Interviewer: The target is a plasmid pRiA4b Orf3-like domain-containing protein: MPAKKSPAKTPAPPVRRYQLKITLVDSNPSIWRQVIVPEDVPLDYVHHIIQLAMGWENDHMHEIVTGTTRANRVRYSVIDPDFGFAENEVLDEEEHTLAEIAPRAKRKFFYEYDFGDGWLHEVVVEKVLPPDPLLKQPLCIAGANACPPEDCGGISGYYRLVDILADPKDPEYEETREWLGKKFDPEAFDCVAANKRLKWIKL

The starting design is a 77-residue minibinder: LDLSNPDLARKVNYLAGFFREKKAEYEAAGSTDALDLARDFLRDLYASGNAEAYRAARELQNVSNYGAMKALMDRVR

Modelled complex:
């Protein structure tokens, strides 16, 4: 092997930004967030970005899934050797990037949070934006409607909760208010609060 | 998951009985990785109407994100 055949180091291309649209599947009115992230964030960062932009509490298992058929499906999650992942078709989310799984605009993937309640999110790359080396955190730029409360029974349980809260005379109203423990507005979205949470993620 | 806590250990042992009975069925149906087994088990508990078992499973997950399934898998081996 010639001593002079070491590969030349190619300069990394500038890291572009993605505008992602995160939508809770089957929500109506739509529960969604738009966020700006570097294209090369690892998938464990994508998991945390979705959690914080939505307002989830990260108390349950999750999975990132690409592909539209069982034959081309690829699954990414946390790898735990004690879980027996050595025999699984699940890839380590820390070892793969957003640009790898969604390399251009209009590409999408899915994020499932809480395998009991089944909170499925569609994530679409809406735009590819120029690099911004001053971006210090993921940036939420828009959204609509509140994140459902944790453990409320998935999308159908959520809309039952919303219906109960809309009628103070509902026989379940007081029990539901007590379980919830706070005021809840299904239509509320606070972008400042979302960005305050996203400060946890340093780019 | 702190299994020196007797309430957590009791919930794990309780759920392990249900999981042991169902794990072979899930595996025979093609669910062999830990994430698919976790998903199958939680959804099966919910669908079965066994509110006590489902609530116990959710309470363990609220304490430890992945620790509950690890503890169940350890118990059935």
């Amino acid at each position: 092997m010639p001593a002079k055949k070491s590969p030349a180091k190619t300069p990394a291309p500038p890291v572009r930004r993605y505008q992602l649209k995160i939508t809770l599947v089957d929500s109506n009115p739509s529960i969604w967030r738009q966020v700006i992230v570097p294209e090369d964030v690892p998938l464990d960062y994508v998991h945390h970005i979705i959690q914080l932009a939505m307002g989830w509490e990260n108390d349950h298992m999750h999975e990132i899934v690409t592909g539209t058929t069982r034959a081309n499906r690829v699954r990414y999650s946390v790898i735990d050797p004690d879980f027996g992942f050595a025999e699984n078709e699940v890839l380590d989310e820390e070892e793969h990037t957003l640009a790898e799984i969604a390399p251009r605009a209009k590409r999408k993937f899915f994020y499932e949070y809480d395998f009991g309640d089944g909170w499925l999110h569609e994530v679409v790359v809406e735009k590819v934006l120029p690099p911004d080396p001053l971006l210090k955190q993921p940036l939420c730029i828009a959204g609509a409607n509140a994140c459902p409360p944790e453990d409320c029974g998935g999308i159908s349980g959520y809309y039952r909760l919303v219906d109960i809260l809309a009628d103070p005379k509902d026989p379940e109203y007081e029990e539901t208010r007590e379980w919830l423990g706070k005021k809840f507005d299904p239509e509320a979205f606070d972008c400042v609060a979302a960005n305050k949470r996203l400060k946890w993620i340093k780019l | 998951l702190d299994l020196s806590n007797p309430d957590l250990a009791r919930k794990v042992n309780y759920l392990a009985g249900f999981f042991r009975e169902k794990k072979a069925e899930y595996e025979a149906a093609g669910s062999t990785d830990a994430l698919d087994l976790a998903r199958d088990f939680l959804r099966d508990l919910y669908a079965s109407g066994n509110a006590e078992a489902y609530r116990a499973a959710r309470e363990l997950q609220n304490v430890s994100n992945y620790g509950a399934m690890k503890a169940l898998m350890d118990r059935v081996r």

How does it sit?

Designer: Every structure and binding verdict here comes from computation, not experiment. On binder helix 2, Ala34, Leu35, Ala38 and Leu42 cover the target's hydrophobic Met61, Phe83, Phe85, Val90 and Phe115, while Asp36, Arg39 and Arg43 form salt bridges. Helix 3 presents Arg58 to a cluster of target aspartates, and helix 4 lies against target His60, Met61 and Phe83. This is our reference until a candidate improves on it.

Interviewer: What does L35K do to complex formation?

Designer: It is predicted to disfavour it. Leu35 rests against target Val90 and Phe115, and with lysine no reliable pose emerges. Burying a charge there is probably costly.

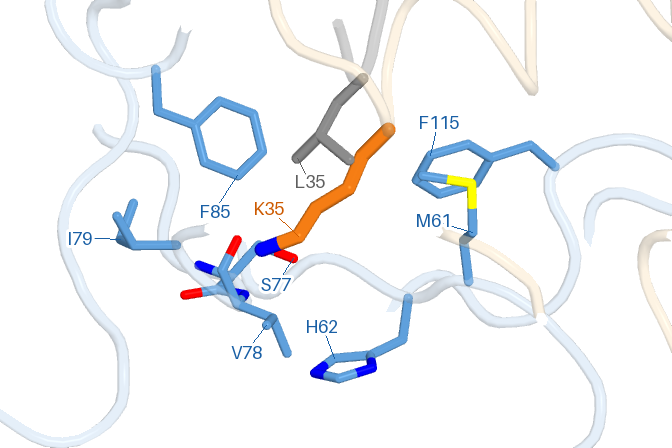
L35K on the reference pose near target Met61, Phe85 and Phe115, with the old side chain gray, the new orange and target residues blue. Throughout, dashed lines are the polar contacts of just the one model drawn; the text goes by what most predictions agree on, which may be fewer bonds.

Interviewer: How would you describe the impact of D36P/R39L on binding?

Designer: Negative, the prediction says. Asp36 pairs with target Arg75, and Arg39 with target Glu63 and Glu112. The candidate gives up both charges and has no convincing placement. Proline may also disturb helix 2, but the effects can't be separated.

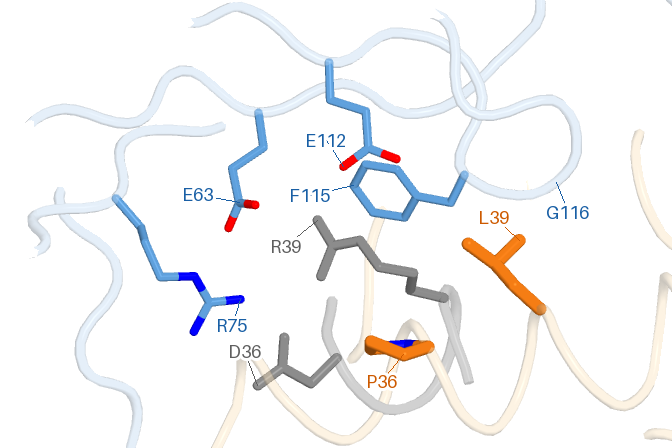
D36P/R39L on the reference pose, with target Glu63, Arg75 and Glu112.

Interviewer: Does N65P outperform the reference?

Designer: Yes, it is predicted to, and becomes the reference. On helix 4, Asn65 hydrogen-bonds to the backbone of target His60. Proline gives that up but nestles against both His60 and Asp59, and its rigid ring may steady the helix's start. The gain comes despite binder Arg58 losing its bridges to target Asp114 and Asp117.

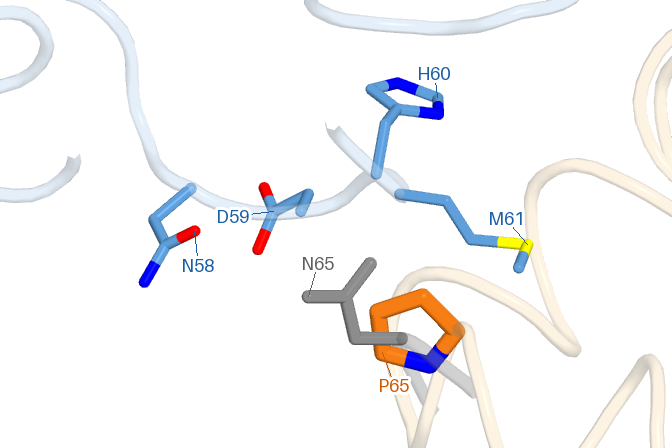
N65P beside target Asp59 and His60.

Interviewer: Does A34E leave binding unchanged?

Designer: No, predicted binding falls sharply. Ala34 touches target Phe83, and the glutamate version can't be placed reliably. A larger, charged side chain probably suits that aromatic surface poorly.

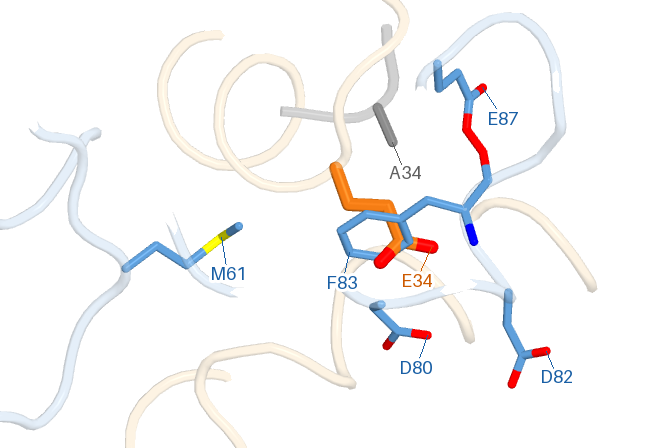
A34E on the reference pose, near target Asp82 and Phe83.

Interviewer: What do you predict for M69E?

Designer: Complex formation is expected to be strongly disfavoured. Met69, on helix 4, lies against target Met61. Glutamate yields no dependable pose, plausibly because it forces a charge into a nonpolar contact.

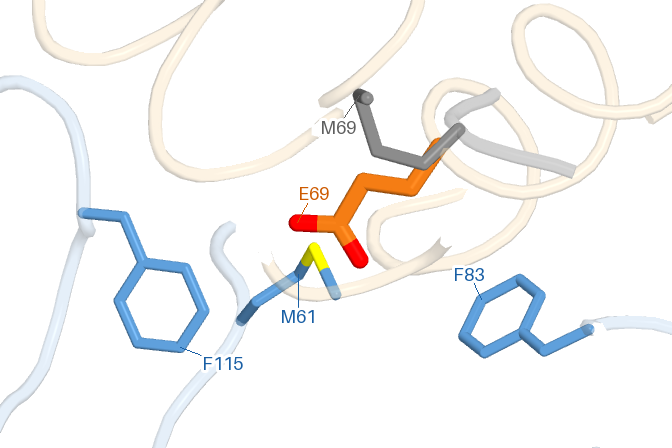
M69E on the reference pose, with target Met61, Phe83 and Phe115.

Interviewer: And the impact of A34P?

Designer: Positive, by prediction, so it joins N65P in the reference. Where alanine touches only target Phe83, proline reaches Phe85 too, and binder Arg58 regains its lost bridges. Unlike glutamate, the ring offers compact nonpolar surface, which seems to suit these phenylalanines.

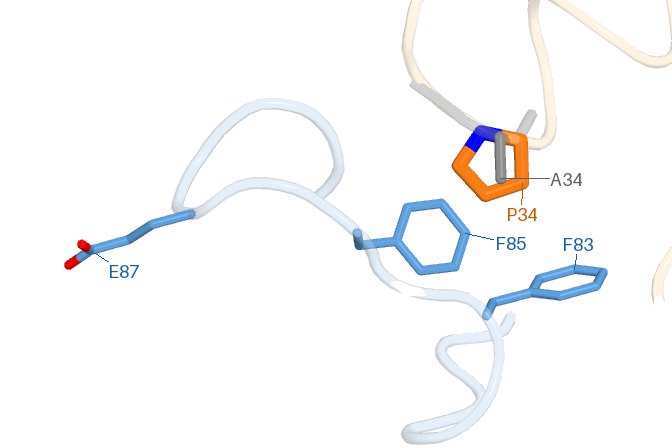
A34P beside target Phe83 and Phe85.

Interviewer: Is it fair to say R39F/Y54T beats the reference?

Designer: No, it is predicted to underperform badly. Arg39's salt bridges go, along with the helix 3 tyrosine that touches target Gly116 and hydrogen-bonds to Asp117. No trustworthy pose remains, and this pair alone can't apportion the blame.

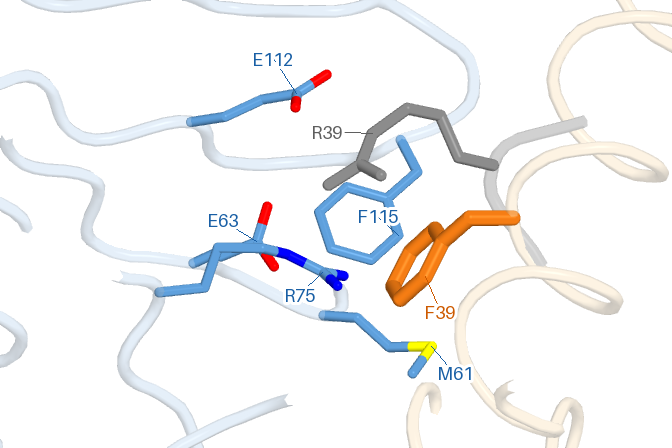
R39F on the reference pose, near target Glu63, Glu112 and Phe115.

Interviewer: Does R39L alone leave binding as it is?

Designer: No, computed binding drops steeply, with no clear pose. Leucine could in principle still touch target Phe115, but it cannot pair with Glu63 and Glu112 as arginine does. That suggests the charge matters.

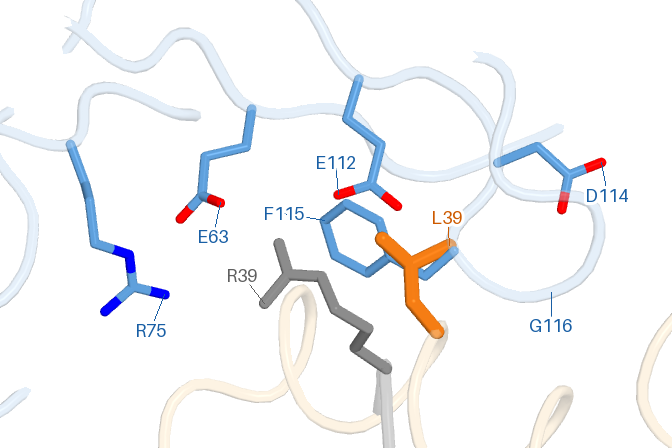
R39L on the reference pose, with target Glu63, Arg75 and Glu112.

Interviewer: How should R43W/R58H affect complex formation?

Designer: It is predicted to be heavily disfavoured. Arg43 bridges to target Glu112, and Arg58 to target Asp114, Asp117 and Asp151. Tryptophan and a mostly neutral histidine probably complement those acids poorly, though the pose is uncertain and neither mutation is isolated.

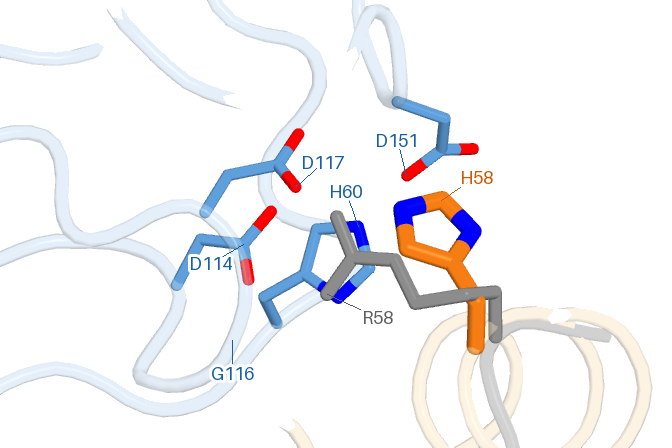
R58H on the reference pose, near target Asp114, Asp117 and Asp151.

Interviewer: How would you describe the effect of P65I?

Designer: Strongly negative, as modelled. Pro65 fits against target Asp59 and His60, whereas isoleucine gives no settled arrangement. Hydrophobicity alone seems insufficient; proline's shape or backbone constraint may be what counts.

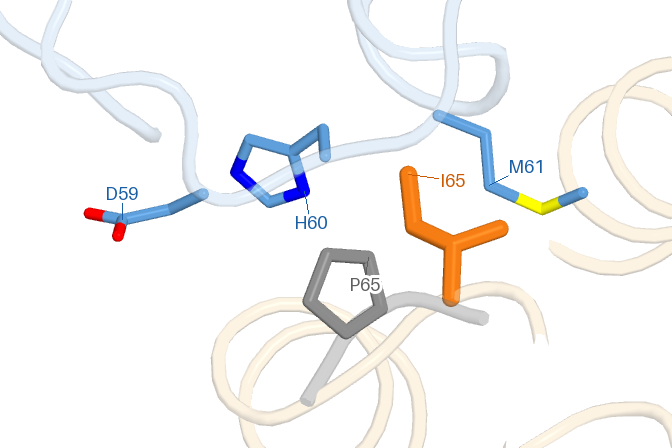
P65I on the reference pose, beside target Asp59 and His60.

Interviewer: Does K70L outperform the reference?

Designer: No, it is predicted to fall far short. Lys70, on helix 4, leans on target Asp82 and Phe83, and leucine leaves the pose unresolved. A wholly nonpolar side chain may be unwelcome beside that aspartate.

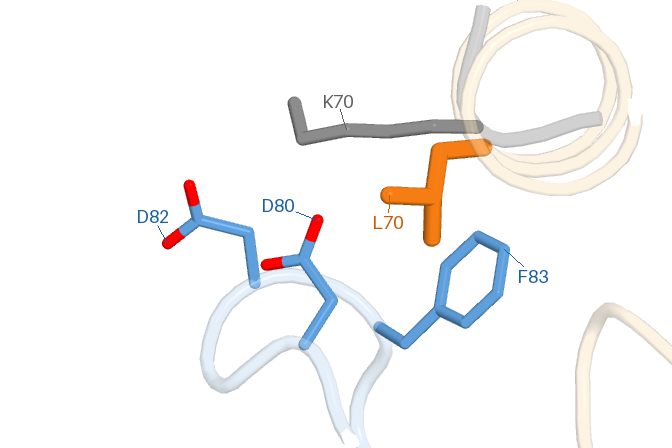
K70L on the reference pose, with target Asp80, Asp82 and Phe83.

Interviewer: Is binding unchanged by N62K?

Designer: No, predicted binding goes up, and the mutation is kept. Asn62, on helix 3, hydrogen-bonds to target Asp151, while lysine only grazes target Asp59, and binder Arg58 loses its salt bridges. These contacts don't explain the gain, though extra positive charge may suit such an acidic region.

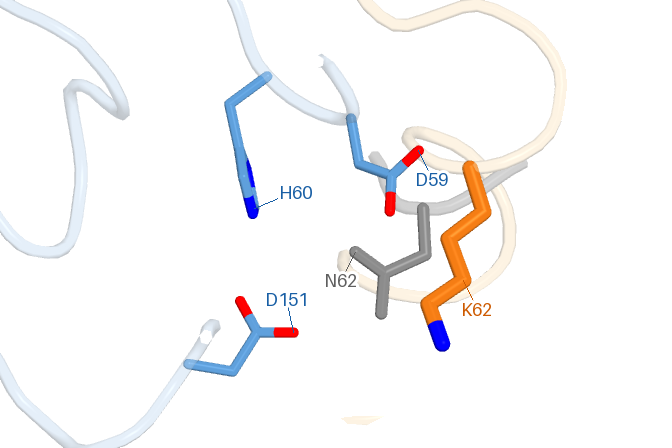
N62K near target Asp59, His60 and Asp151.

Interviewer: What is your prediction for L35I/K70Q?

Designer: Complex formation is computed to be much less favourable. Ile35 keeps target Val90 and Phe115 but loses Phe85, which leucine reaches in this reference. Gln70 retains lysine's partners, and Arg58 recovers a bridge to target Asp151. Such modest changes don't account for so large a drop.

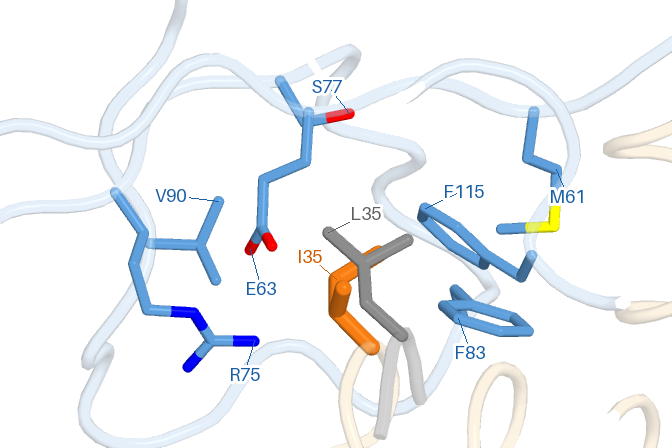
L35I among target Phe83, Val90 and Phe115.

Interviewer: What impact does Y54I/K70S have?

Designer: A positive one, by prediction, and both enter the reference. Tyr54 here hydrogen-bonds to the backbone of target Asp151; isoleucine makes no lasting target contact. Ser70 keeps target Phe83 but releases Asp82. Meanwhile, Arg58 gains bridges to target Asp117 and Asp151, plus a hydrogen bond to the latter's backbone. That may explain the gain, but neither mutation can take sole credit.

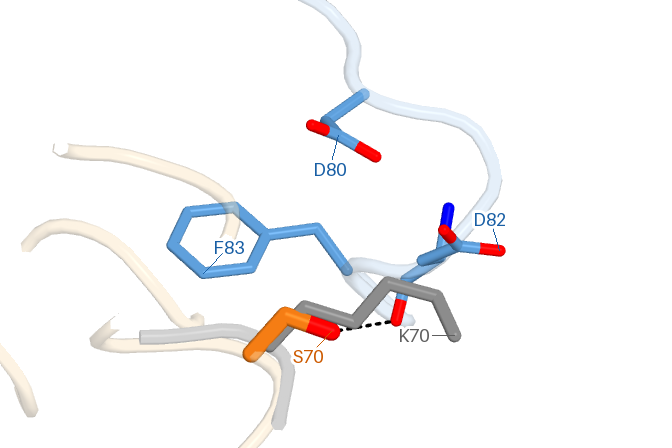
K70S beside target Asp82 and Phe83.

Interviewer: Does R39F by itself beat this reference?

Designer: No, it is predicted to do far worse, with no credible pose. An aromatic ring might suit target Phe115, but like leucine, it apparently cannot replace arginine's bridges to Glu63 and Glu112.

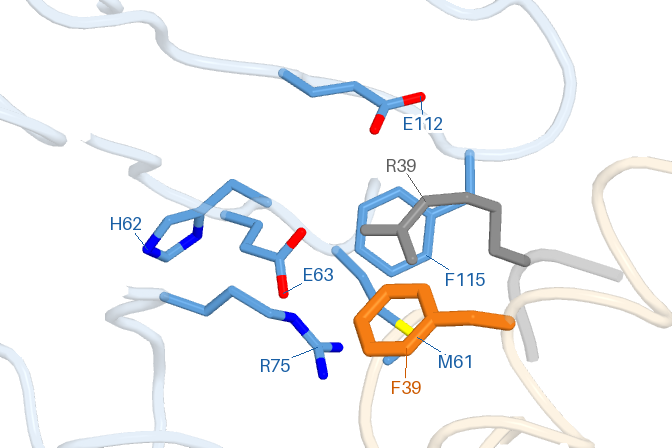
R39F on the reference pose, with target Glu63, Glu112 and Phe115.

Interviewer: Does D36Q/Y46S leave binding unchanged?

Designer: Yes, predicted binding is about the same, so the reference stays. Gln36 merely brushes target Arg75, losing the salt bridge. Also on helix 2, Tyr46 covers target Gly116 and Asp117, while serine keeps Gly116 and hydrogen-bonds to its backbone. Binder Leu35 and Met73 gain contacts too, so gains and losses may cancel.

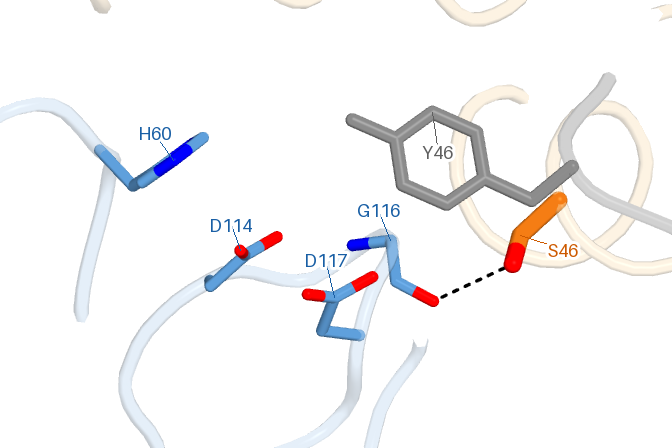
Y46S near target Gly116 and Asp117.

Interviewer: Which design comes out best overall?

Designer: The one carrying A34P/Y54I/N62K/N65P/K70S, which has a confidently modelled interface and is predicted to bind far better than the start: LDLSNPDLARKVNYLAGFFREKKAEYEAAGSTDPLDLARDFLRDLYASGNAEAIRAARELQKVSPYGAMSALMDRVR

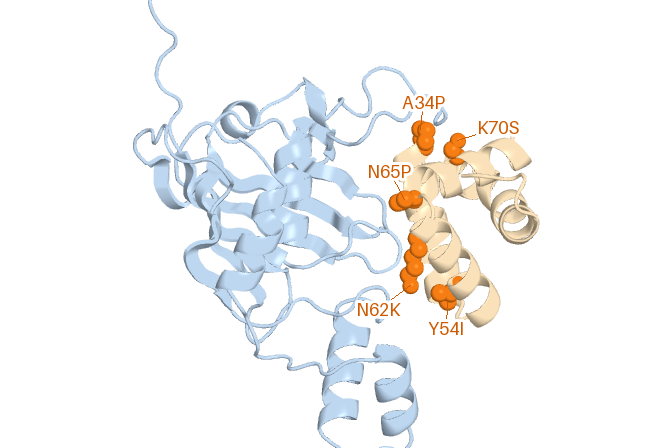
The final complex, with the target pale blue, the binder pale orange and side chains that differ from the start as orange spheres.

Interviewer: So what does this target want from a binder?

Designer: The predictions favour nonpolar packing flanked by complementary charges. Binder Pro34, Leu35, Tyr66 and Met69 cover the target's Met61, Phe83, Phe85, Val90 and Phe115, and Pro65 fits against target Asp59 and His60.

Among the charges, Arg39 has the clearest support, bridging target Glu63 and Glu112. In the final model, Arg43 also pairs with Glu112, Arg58 with target Asp117 and Asp151, and Lys62 with Asp151. Binder Asp36 and Tyr46 look more negotiable, at least when changed together, and position 70 accepts a small polar serine alongside Ile54.

The predictions argue against lysine at binder position 35, glutamate at 34 or 69, isoleucine at 65, leucine at 70, the pairs L35I/K70Q and R43W/R58H, and hydrophobic replacements for Arg39.